A binder for this site must cover exposed nonpolar side chains, tryptophans among them, while also accommodating the lysines and arginines that lie between them. The target is a winged helix-turn-helix domain-containing protein from Nocardioides. All structures and effects on binding described here are computed, not measured, and may be mistaken.

The target sequence is: MHEVQGIRVDPVDRRVWVDGDEVAFSRKEFDLLHALIARAGQVVSREELMRDVWNTTFWTSSKTIDVHLGWIRRKLNDDSRRPHLITTLRGRGLRFETEAPVRAS

The starting binder, of 72 residues, is: EPIPPAKLTLEEYVEILKELRKKFGKKYPISEEDFKIIYFLMVQDIKEDPEEYTYDTIRSMFEEYLIVFAKQ

This is the structural model for those sequences.
Amino acid sequence: MHEVQGIRVDPVDRRVWVDGDEVAFSRKEFDLLHALIARAGQVVSREELMRDVWNTTFWTSSKTIDVHLGWIRRKLNDDSRRPHLITTLRGRGLRFETEAPVRAS
Amino acid sequence: EPIPPAKLTLEEYVEILKELRKKFGKKYPISEEDFKIIYFLMVQDIKEDPEEYTYDTIRSMFEEYLIVFAKQ
């Protein structure tokens, strides 16, 4: 069980809650979210994500990560209300941020 | 006609993607090379959970790939 900034992920039952409301994730969406939140605060490289989520060490493009991240952000409200839950670090990878920001209202 | 959610043939899948490319092509132009890449990435995802993909989810998935690939 991982819980960071109101996002809760149960890797055994493959269930996700966003601020207490259960939200359905596809298999790839879940695997990507899980790979990031399980290592919250750490940078996870695109190579690691392709290996761990897409089960490949060779690929022509890692843009599938960006596609699935876009769907994840919408389901997590990251791009409208929590813009810094998942950070893209250019040239390094992705990071699920560990700190709960103080929300301005 | 709804497309069965499981076990599309390769030819059916290709025809769906060609049709979607025509519908979205002016809005999100992509190269033939990028289309082939999108095709391979989507096939990998669909093969892992074929019963979770309907025509509507495939359409939504393809449109998102077009958006990402158009933003080079």
């Amino acid at each position: 069980m991982h819980e960071v900034q109101g996002i809760r992920v149960d890797p055994v039952d493959r269930r996700v809650w966003v601020d207490g409301d259960e939200v359905a994730f596809s298999r790839k969406e879940f695997d990507l979210l899980h790979a990031l939140i399980a290592r919250a605060g750490q940078v996870v490289s695109r190579e690691e994500l392709m290996r761990d989520v897409w089960n490949t060490t060779f690929w022509t493009s890692s843009k599938t990560i960006d596609v699935h991240l876009g769907w994840i952000r919408r389901k997590l409200n990251d791009d409208s209300r929590r813009p810094h839950l998942i950070t893209t670090l250019r040239g390094r990878g992705l990071r699920f941020e560990t700190e709960a920001p103080v929300r301005a209202s | 006609e709804p497309i069965p959610p499981a076990k599309l043939t390769l030819e059916e899948y290709v025809e769906i993607l060609k049709e979607l490319r025509k519908k979205f092509g002016k809005k999100y132009p992509i190269s033939e090379e990028d289309f082939k890449i999108i095709y391979f990435l989507m096939v990998q995802d669909i093969k892992e959970d074929p019963e979770e993909y309907t025509y509507d989810t495939i359409r939504s998935m393809f449109e998102e790939y077009l958006i990402v690939f158009a933003k080079q």

Initially, the binder's second helix sets Leu41 against target Thr64, Asp45 against target Trp54 and His68, and Glu48 against target Lys28. Its third helix lies along target Lys63, Thr64, Val67 and Trp71. Every replacement is in the binder, and each mutant is built from and compared with the reference, the best design up to that point.

Glu64Asp makes the modelled interaction much stronger and becomes the reference. The shorter acid, in the third helix, gives up contact with target Val67 but keeps the salt bridge to Arg74 and adds a hydrogen bond to Trp71. Binder Asp49 also gains a hydrogen bond to the backbone of target Arg27. A shorter chain may hold the carboxylate in place at less cost in flexibility.

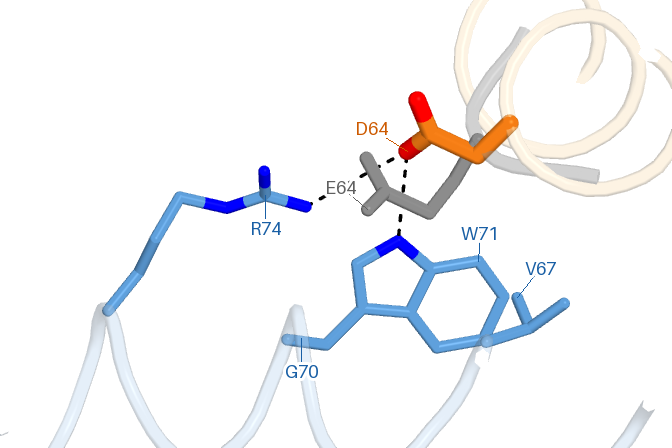
Glu64Asp near target Val67, Trp71 and Arg74, with the old side chain gray, the new one orange and target residues blue. These views use one predicted model apiece and draw its polar contacts as dashes; the description keeps to bonds found in a majority of the models.

With Met61Ala and Tyr65His together, predicted binding improves, and both are carried forward. These smaller third-helix residues still touch target Trp71, and His65 keeps Val67 while losing the tyrosine's hydrogen bond and packing with Thr64. The contacts offer no evident reason for the gain, and neither replacement can be credited alone.

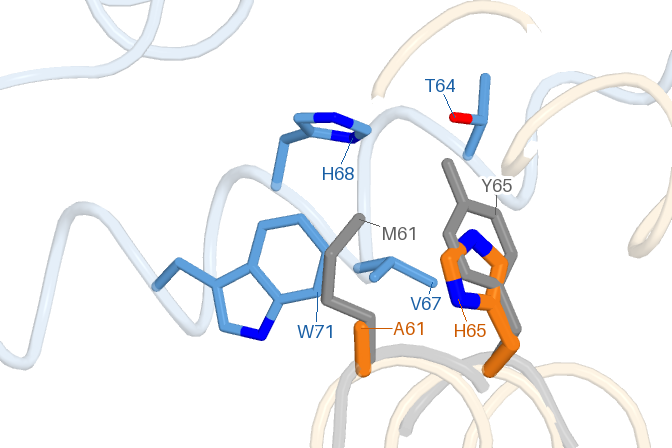
Met61Ala and Tyr65His beside target Thr64, Val67, His68 and Trp71.

The mutant carrying Asp49Glu and Asp64Pro is a far poorer predicted binder. Glu49, in the loop after the second helix, preserves the aspartate's contacts, whereas Pro64 loses the bonds to target Trp71 and Arg74. Proline also lacks the amide hydrogen a helix needs, making it the likelier cause.

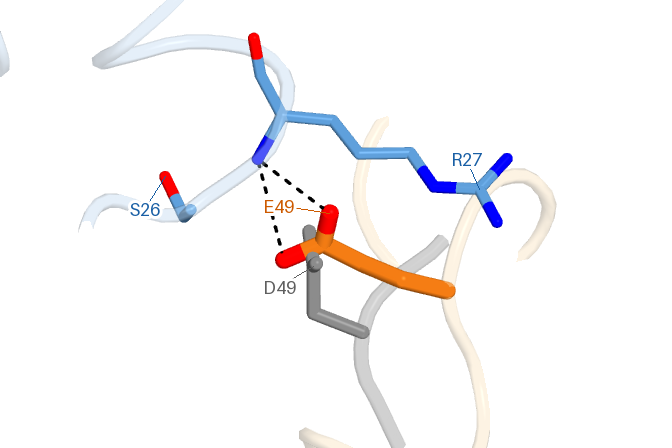
Asp49Glu beside target Ser26 and Arg27.

Glu48Asp with Asp49Lys sharply reduces predicted binding. Asp48 forms salt bridges with target Arg27 and Lys28, but Lys49 leaves Ser26 and Arg27 and only grazes Phe25. A positive charge probably suits this basic patch badly, and lysine cannot accept the backbone hydrogen bond that aspartate did.

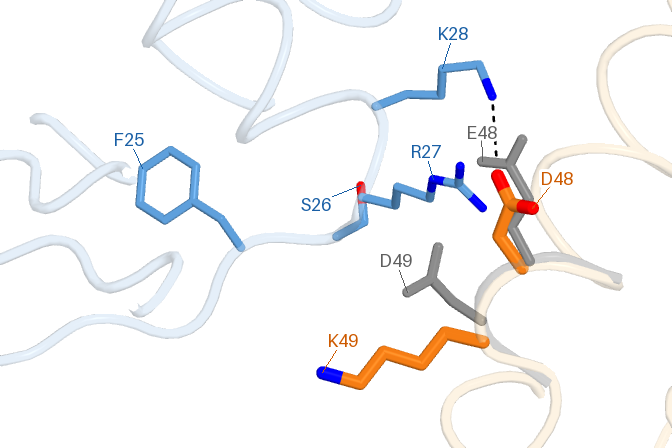
Glu48Asp and Asp49Lys near target Phe25, Ser26, Arg27 and Lys28.

When Asp64Glu is combined with Lys71Met, the modelled interaction gets much weaker. Glu64 retains the bonds to target Trp71 and Arg74, and Met71, near the binder's end, keeps a backbone hydrogen bond to target Lys63. Elsewhere, binder His65 loses target Trp71. The result agrees with the earlier preference for aspartate, though these contacts explain little.

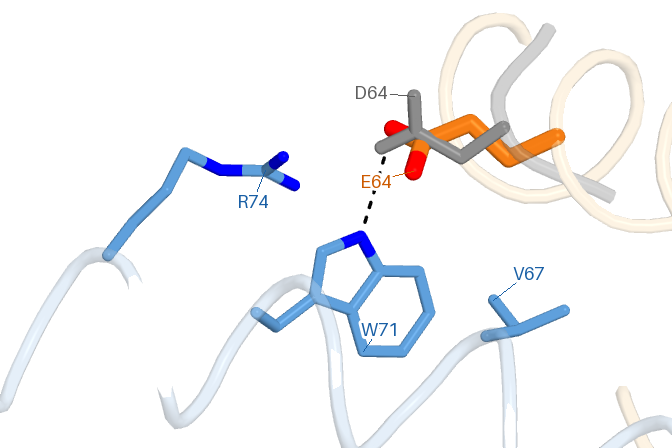
Asp64Glu beside target Val67, Trp71 and Arg74.

Ile37Glu leaves predicted binding essentially unchanged, so the reference stands. In the second helix, isoleucine merely brushes the target loop from Trp59 to Ser61, while glutamate rests against Trp59 and hydrogen-bonds to Ser62. Losses elsewhere, including the salt bridge from binder Asp64 to target Arg74, may offset this.

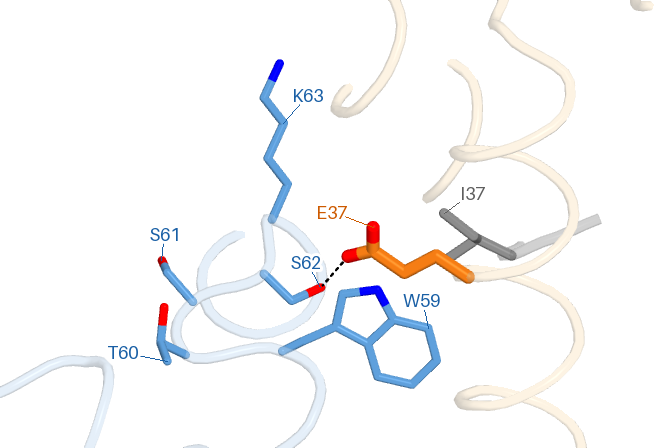
Ile37Glu beside the target stretch from Trp59 to Lys63.

Leu41Ile yields a much poorer predicted binder. Both isomers touch target Thr64, so the contacts do not account for the difference. Isoleucine branches next to the backbone, which may fit this helical position less well.

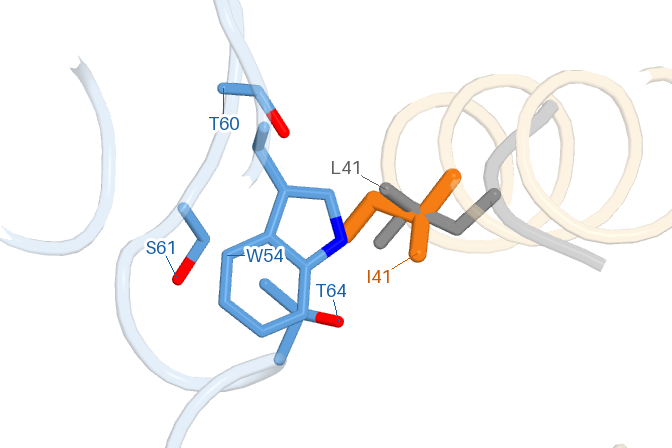
Leu41Ile near target Trp54, Thr60, Ser61 and Thr64.

Predicted binding falls steeply with Glu48Leu and Asp64Glu. Leu48 still lies against target Arg27 and Lys28 but cannot form the salt bridge, and Glu64 keeps Arg74 while losing the hydrogen bond to Trp71. Either loss could contribute.

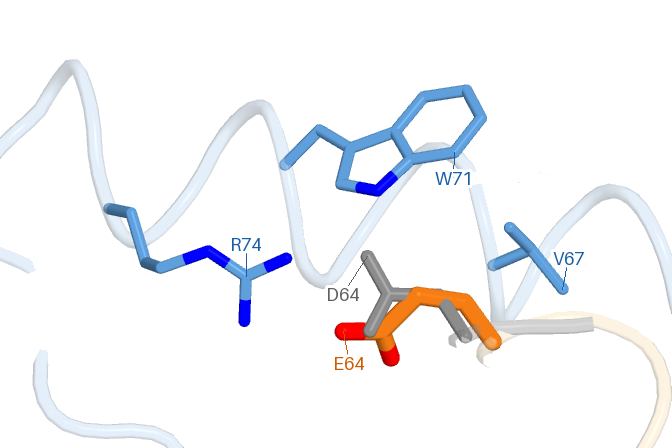
Asp64Glu with target Val67, Trp71 and Arg74.

Pairing Glu48His with Glu52Tyr weakens the modelled interaction. His48 keeps a backbone hydrogen bond to target Arg27 but not the salt bridge to Lys28. Tyr52, a loop residue, turns slight contact with target Phe25 and Ser26 into closer packing and hydrogen-bonds to Lys75. These gains apparently do not repay the removal of acids near a basic surface.

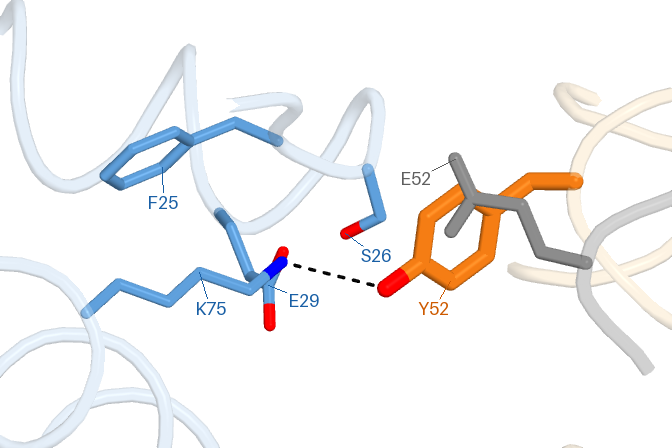
Glu52Tyr near target Phe25, Ser26, Glu29 and Lys75.

His65Val plus Phe69Leu greatly reduces predicted binding. In the reference, these third-helix rings cover target Val67 and Trp71, and Ser61 and Lys63, respectively. Smaller aliphatic groups may cover them poorly, but the mutant cannot be placed reliably on the target, so its contacts are unknown.

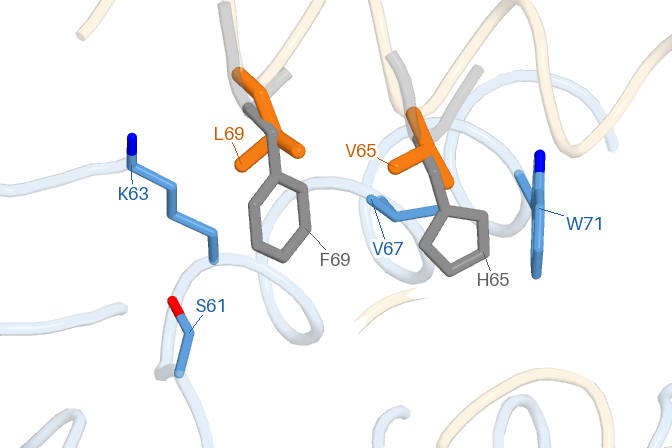
His65Val and Phe69Leu laid onto the earlier design's pose, with target Ser61, Lys63, Val67 and Trp71.

Ile37Leu and Asp49His together make a far poorer predicted binder. Leu37 settles against target Ser61, while His49 hydrogen-bonds to Arg27 but loses Ser26 and the aspartate's bond to the backbone. Binder Asp45 and Asp64 also lose their links to target His68 and Arg74, suggesting a disturbance that spreads across the interface.

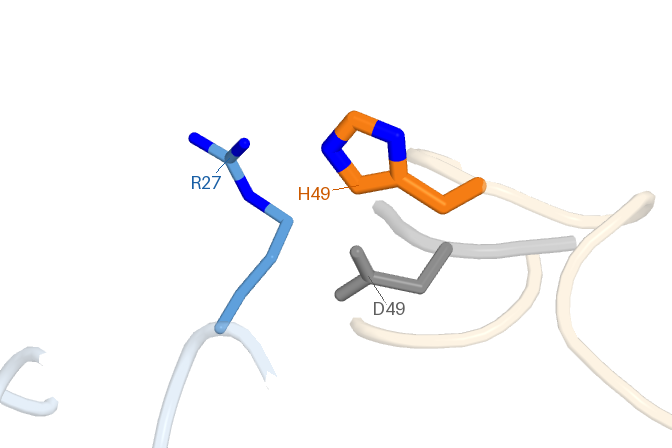
Asp49His beside target Arg27, with the old binder laid onto the new pose.

The modelled interaction is much weaker with Glu48Asp and Asp49Phe. Asp48 makes no lasting contact, and Phe49 leans on target Arg27 without a hydrogen bond. Binder Asp45 switches from target His68 to Lys28. Losing the carboxylate at 49 again seems costly, although it is never removed alone.

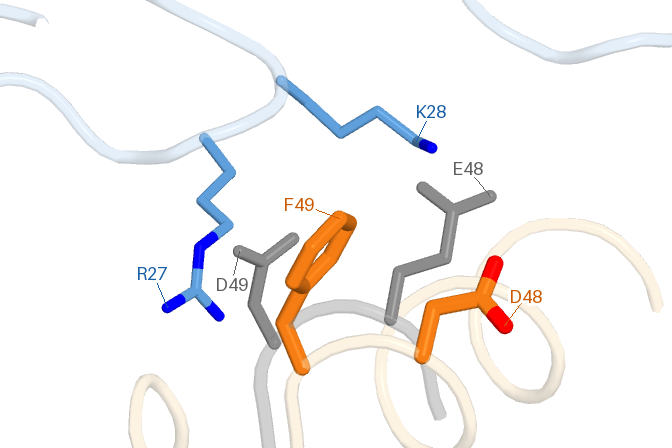
Glu48Asp and Asp49Phe near target Arg27 and Lys28, with the old binder laid onto the new pose.

Ile37Glu combined with Leu41Phe gives a better predicted binder, which becomes the reference. Where leucine touched only target Thr64, the phenyl ring also reaches Met50, Trp54, Trp59 and Ser62, while Glu37 hydrogen-bonds to Trp59 and Ser62. The gain comes despite loss of the salt bridge between binder Asp64 and target Arg74. Since Ile37Glu alone made no difference, the ring filling this largely nonpolar hollow probably drives it, perhaps with help from the glutamate.

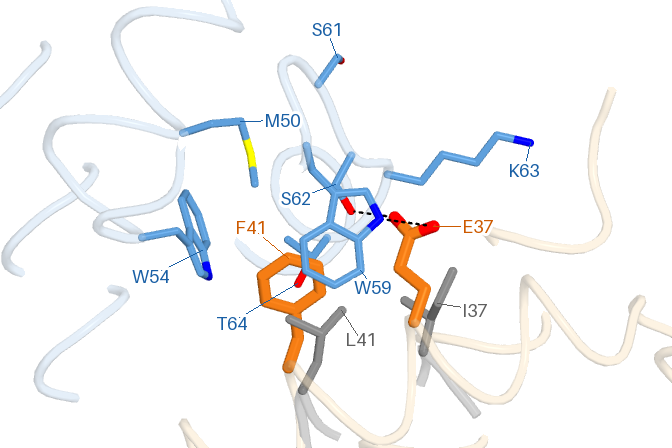
Ile37Glu and Leu41Phe among target Met50, Trp54, Trp59, Ser62 and Thr64.

Predicted binding is reduced by Glu37Asp with Glu48Gln. The shorter Asp37 bonds to target Thr60 instead of Trp59 and Ser62, and binder Phe41 loses those same two residues. Gln48 exchanges the salt bridge to target Lys28 for a hydrogen bond. Both looser packing and lost charge are plausible causes.

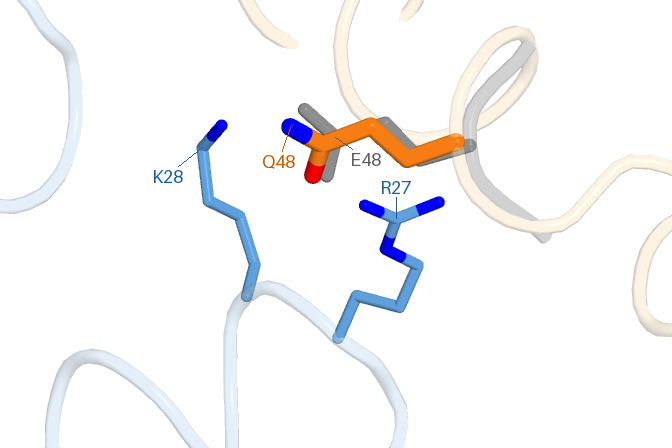
Glu48Gln beside target Arg27 and Lys28.

Phe41Lys with Asp64Met makes the modelled interaction far weaker. No dependable arrangement of the complex emerges, so any explanation is tentative. Lysine would bring charge into the hollow the ring occupied, and methionine cannot match the aspartate's hydrogen bond to target Trp71.

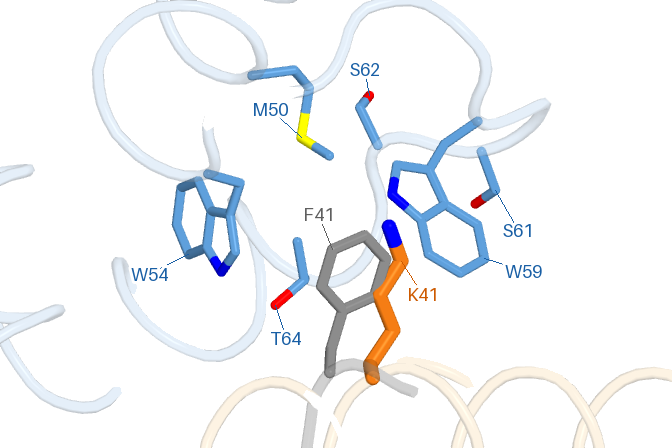
Phe41Lys near target Met50, Trp54, Trp59, Ser62 and Thr64.

Val68Ala is about as good a predicted binder as the reference, and is not kept. Valine, in the third helix, rests on target Val67, which alanine scarcely reaches, and binder His65 shifts from target Trp71 to Thr64. The valine's packing seems dispensable.

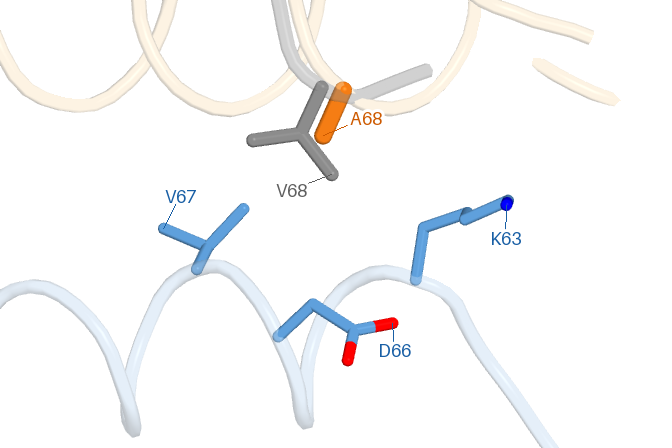
Val68Ala near target Lys63, Asp66 and Val67.

Introducing Glu37Arg and Asp45Arg lowers predicted binding drastically. The original acids hydrogen-bond to target Trp59 and Ser62, and to His68, respectively, whereas the mutant's position on the target is too uncertain to assign contacts. Long cationic side chains may crowd the interface or be repelled by its basic residues.

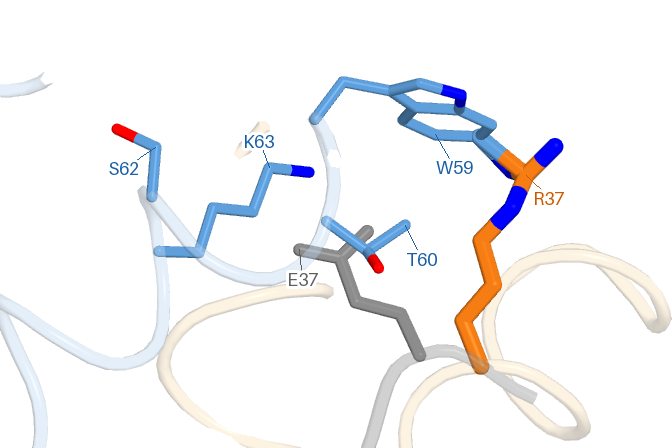
Glu37Arg near target Trp59, Thr60, Ser62 and Lys63.

With Glu37Tyr, the modelled interaction holds roughly steady, and the reference is retained. Tyrosine drops the bond to target Ser62, hydrogen-bonds to the Trp59 backbone and lies against Thr60 and Ser61, while binder Phe41 loses Trp59 and Ser62. Position 37 appears able to engage this loop in more than one way.

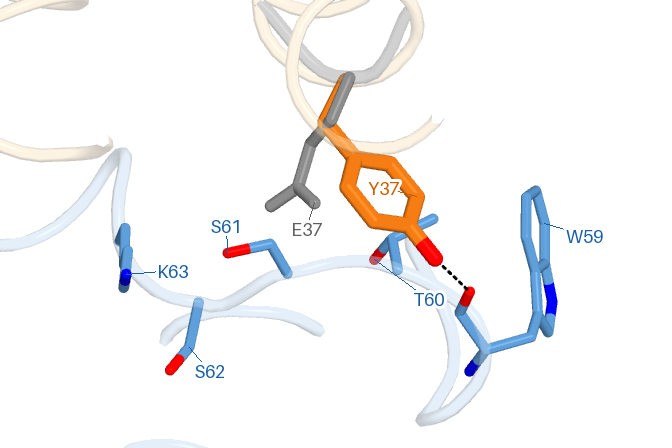
Glu37Tyr beside the target stretch from Trp59 to Lys63.

Asp64Asn reduces predicted binding. Although nearly the same size as aspartate, asparagine loses the hydrogen bond to target Trp71 and only skims that ring and Val67. Charge seems to matter even though this reference lacks the Arg74 salt bridge, perhaps because a carboxylate is the better acceptor for the indole NH.

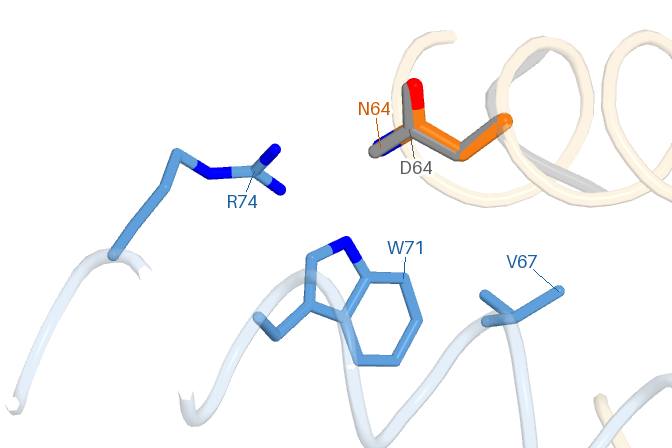
Asp64Asn near target Val67, Trp71 and Arg74.

The best design therefore carries Ile37Glu, Leu41Phe, Met61Ala, Glu64Asp and Tyr65His. It is a far better predicted binder than the starting design, and its interface is modelled with confidence.

Its sequence is: EPIPPAKLTLEEYVEILKELRKKFGKKYPISEEDFKEIYFFMVQDIKEDPEEYTYDTIRSAFEDHLIVFAKQ

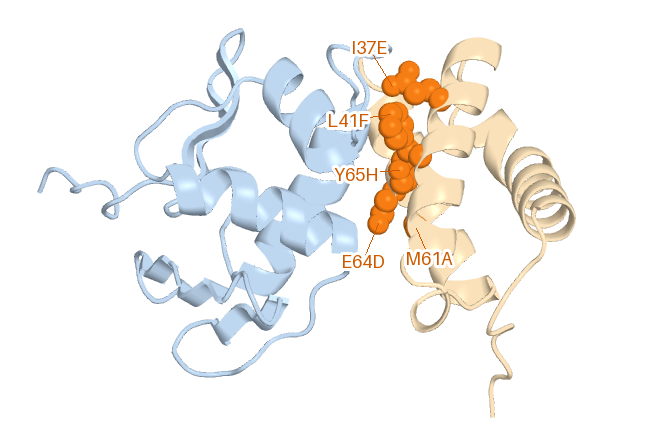
The whole final complex, with the target pale blue, the binder pale orange and side chains that differ from the start as orange spheres.

For this target, the predictions favor an aromatic ring at binder position 41, filling the hollow formed by target Met50, Trp54, Trp59 and Thr64, and specifically aspartate at binder position 64, beside target Trp71. They also favor keeping binder Glu48 and Asp49 against target Arg27 and Lys28, and binder Asp45 against target His68, although these acids were changed only in paired replacements. On similarly paired evidence, binder Ala61 and His65 suit the surface around target Trp71, and binder Phe69 is best left against target Lys63. Binder position 37 accepts glutamate or tyrosine, and position 68 valine or alanine. The changes to avoid in the binder are isoleucine at 41, a longer or uncharged side chain at 64 and, less certainly, positive charge at 37, 41, 45 or 49 or loss of the acids facing the target's basic patch.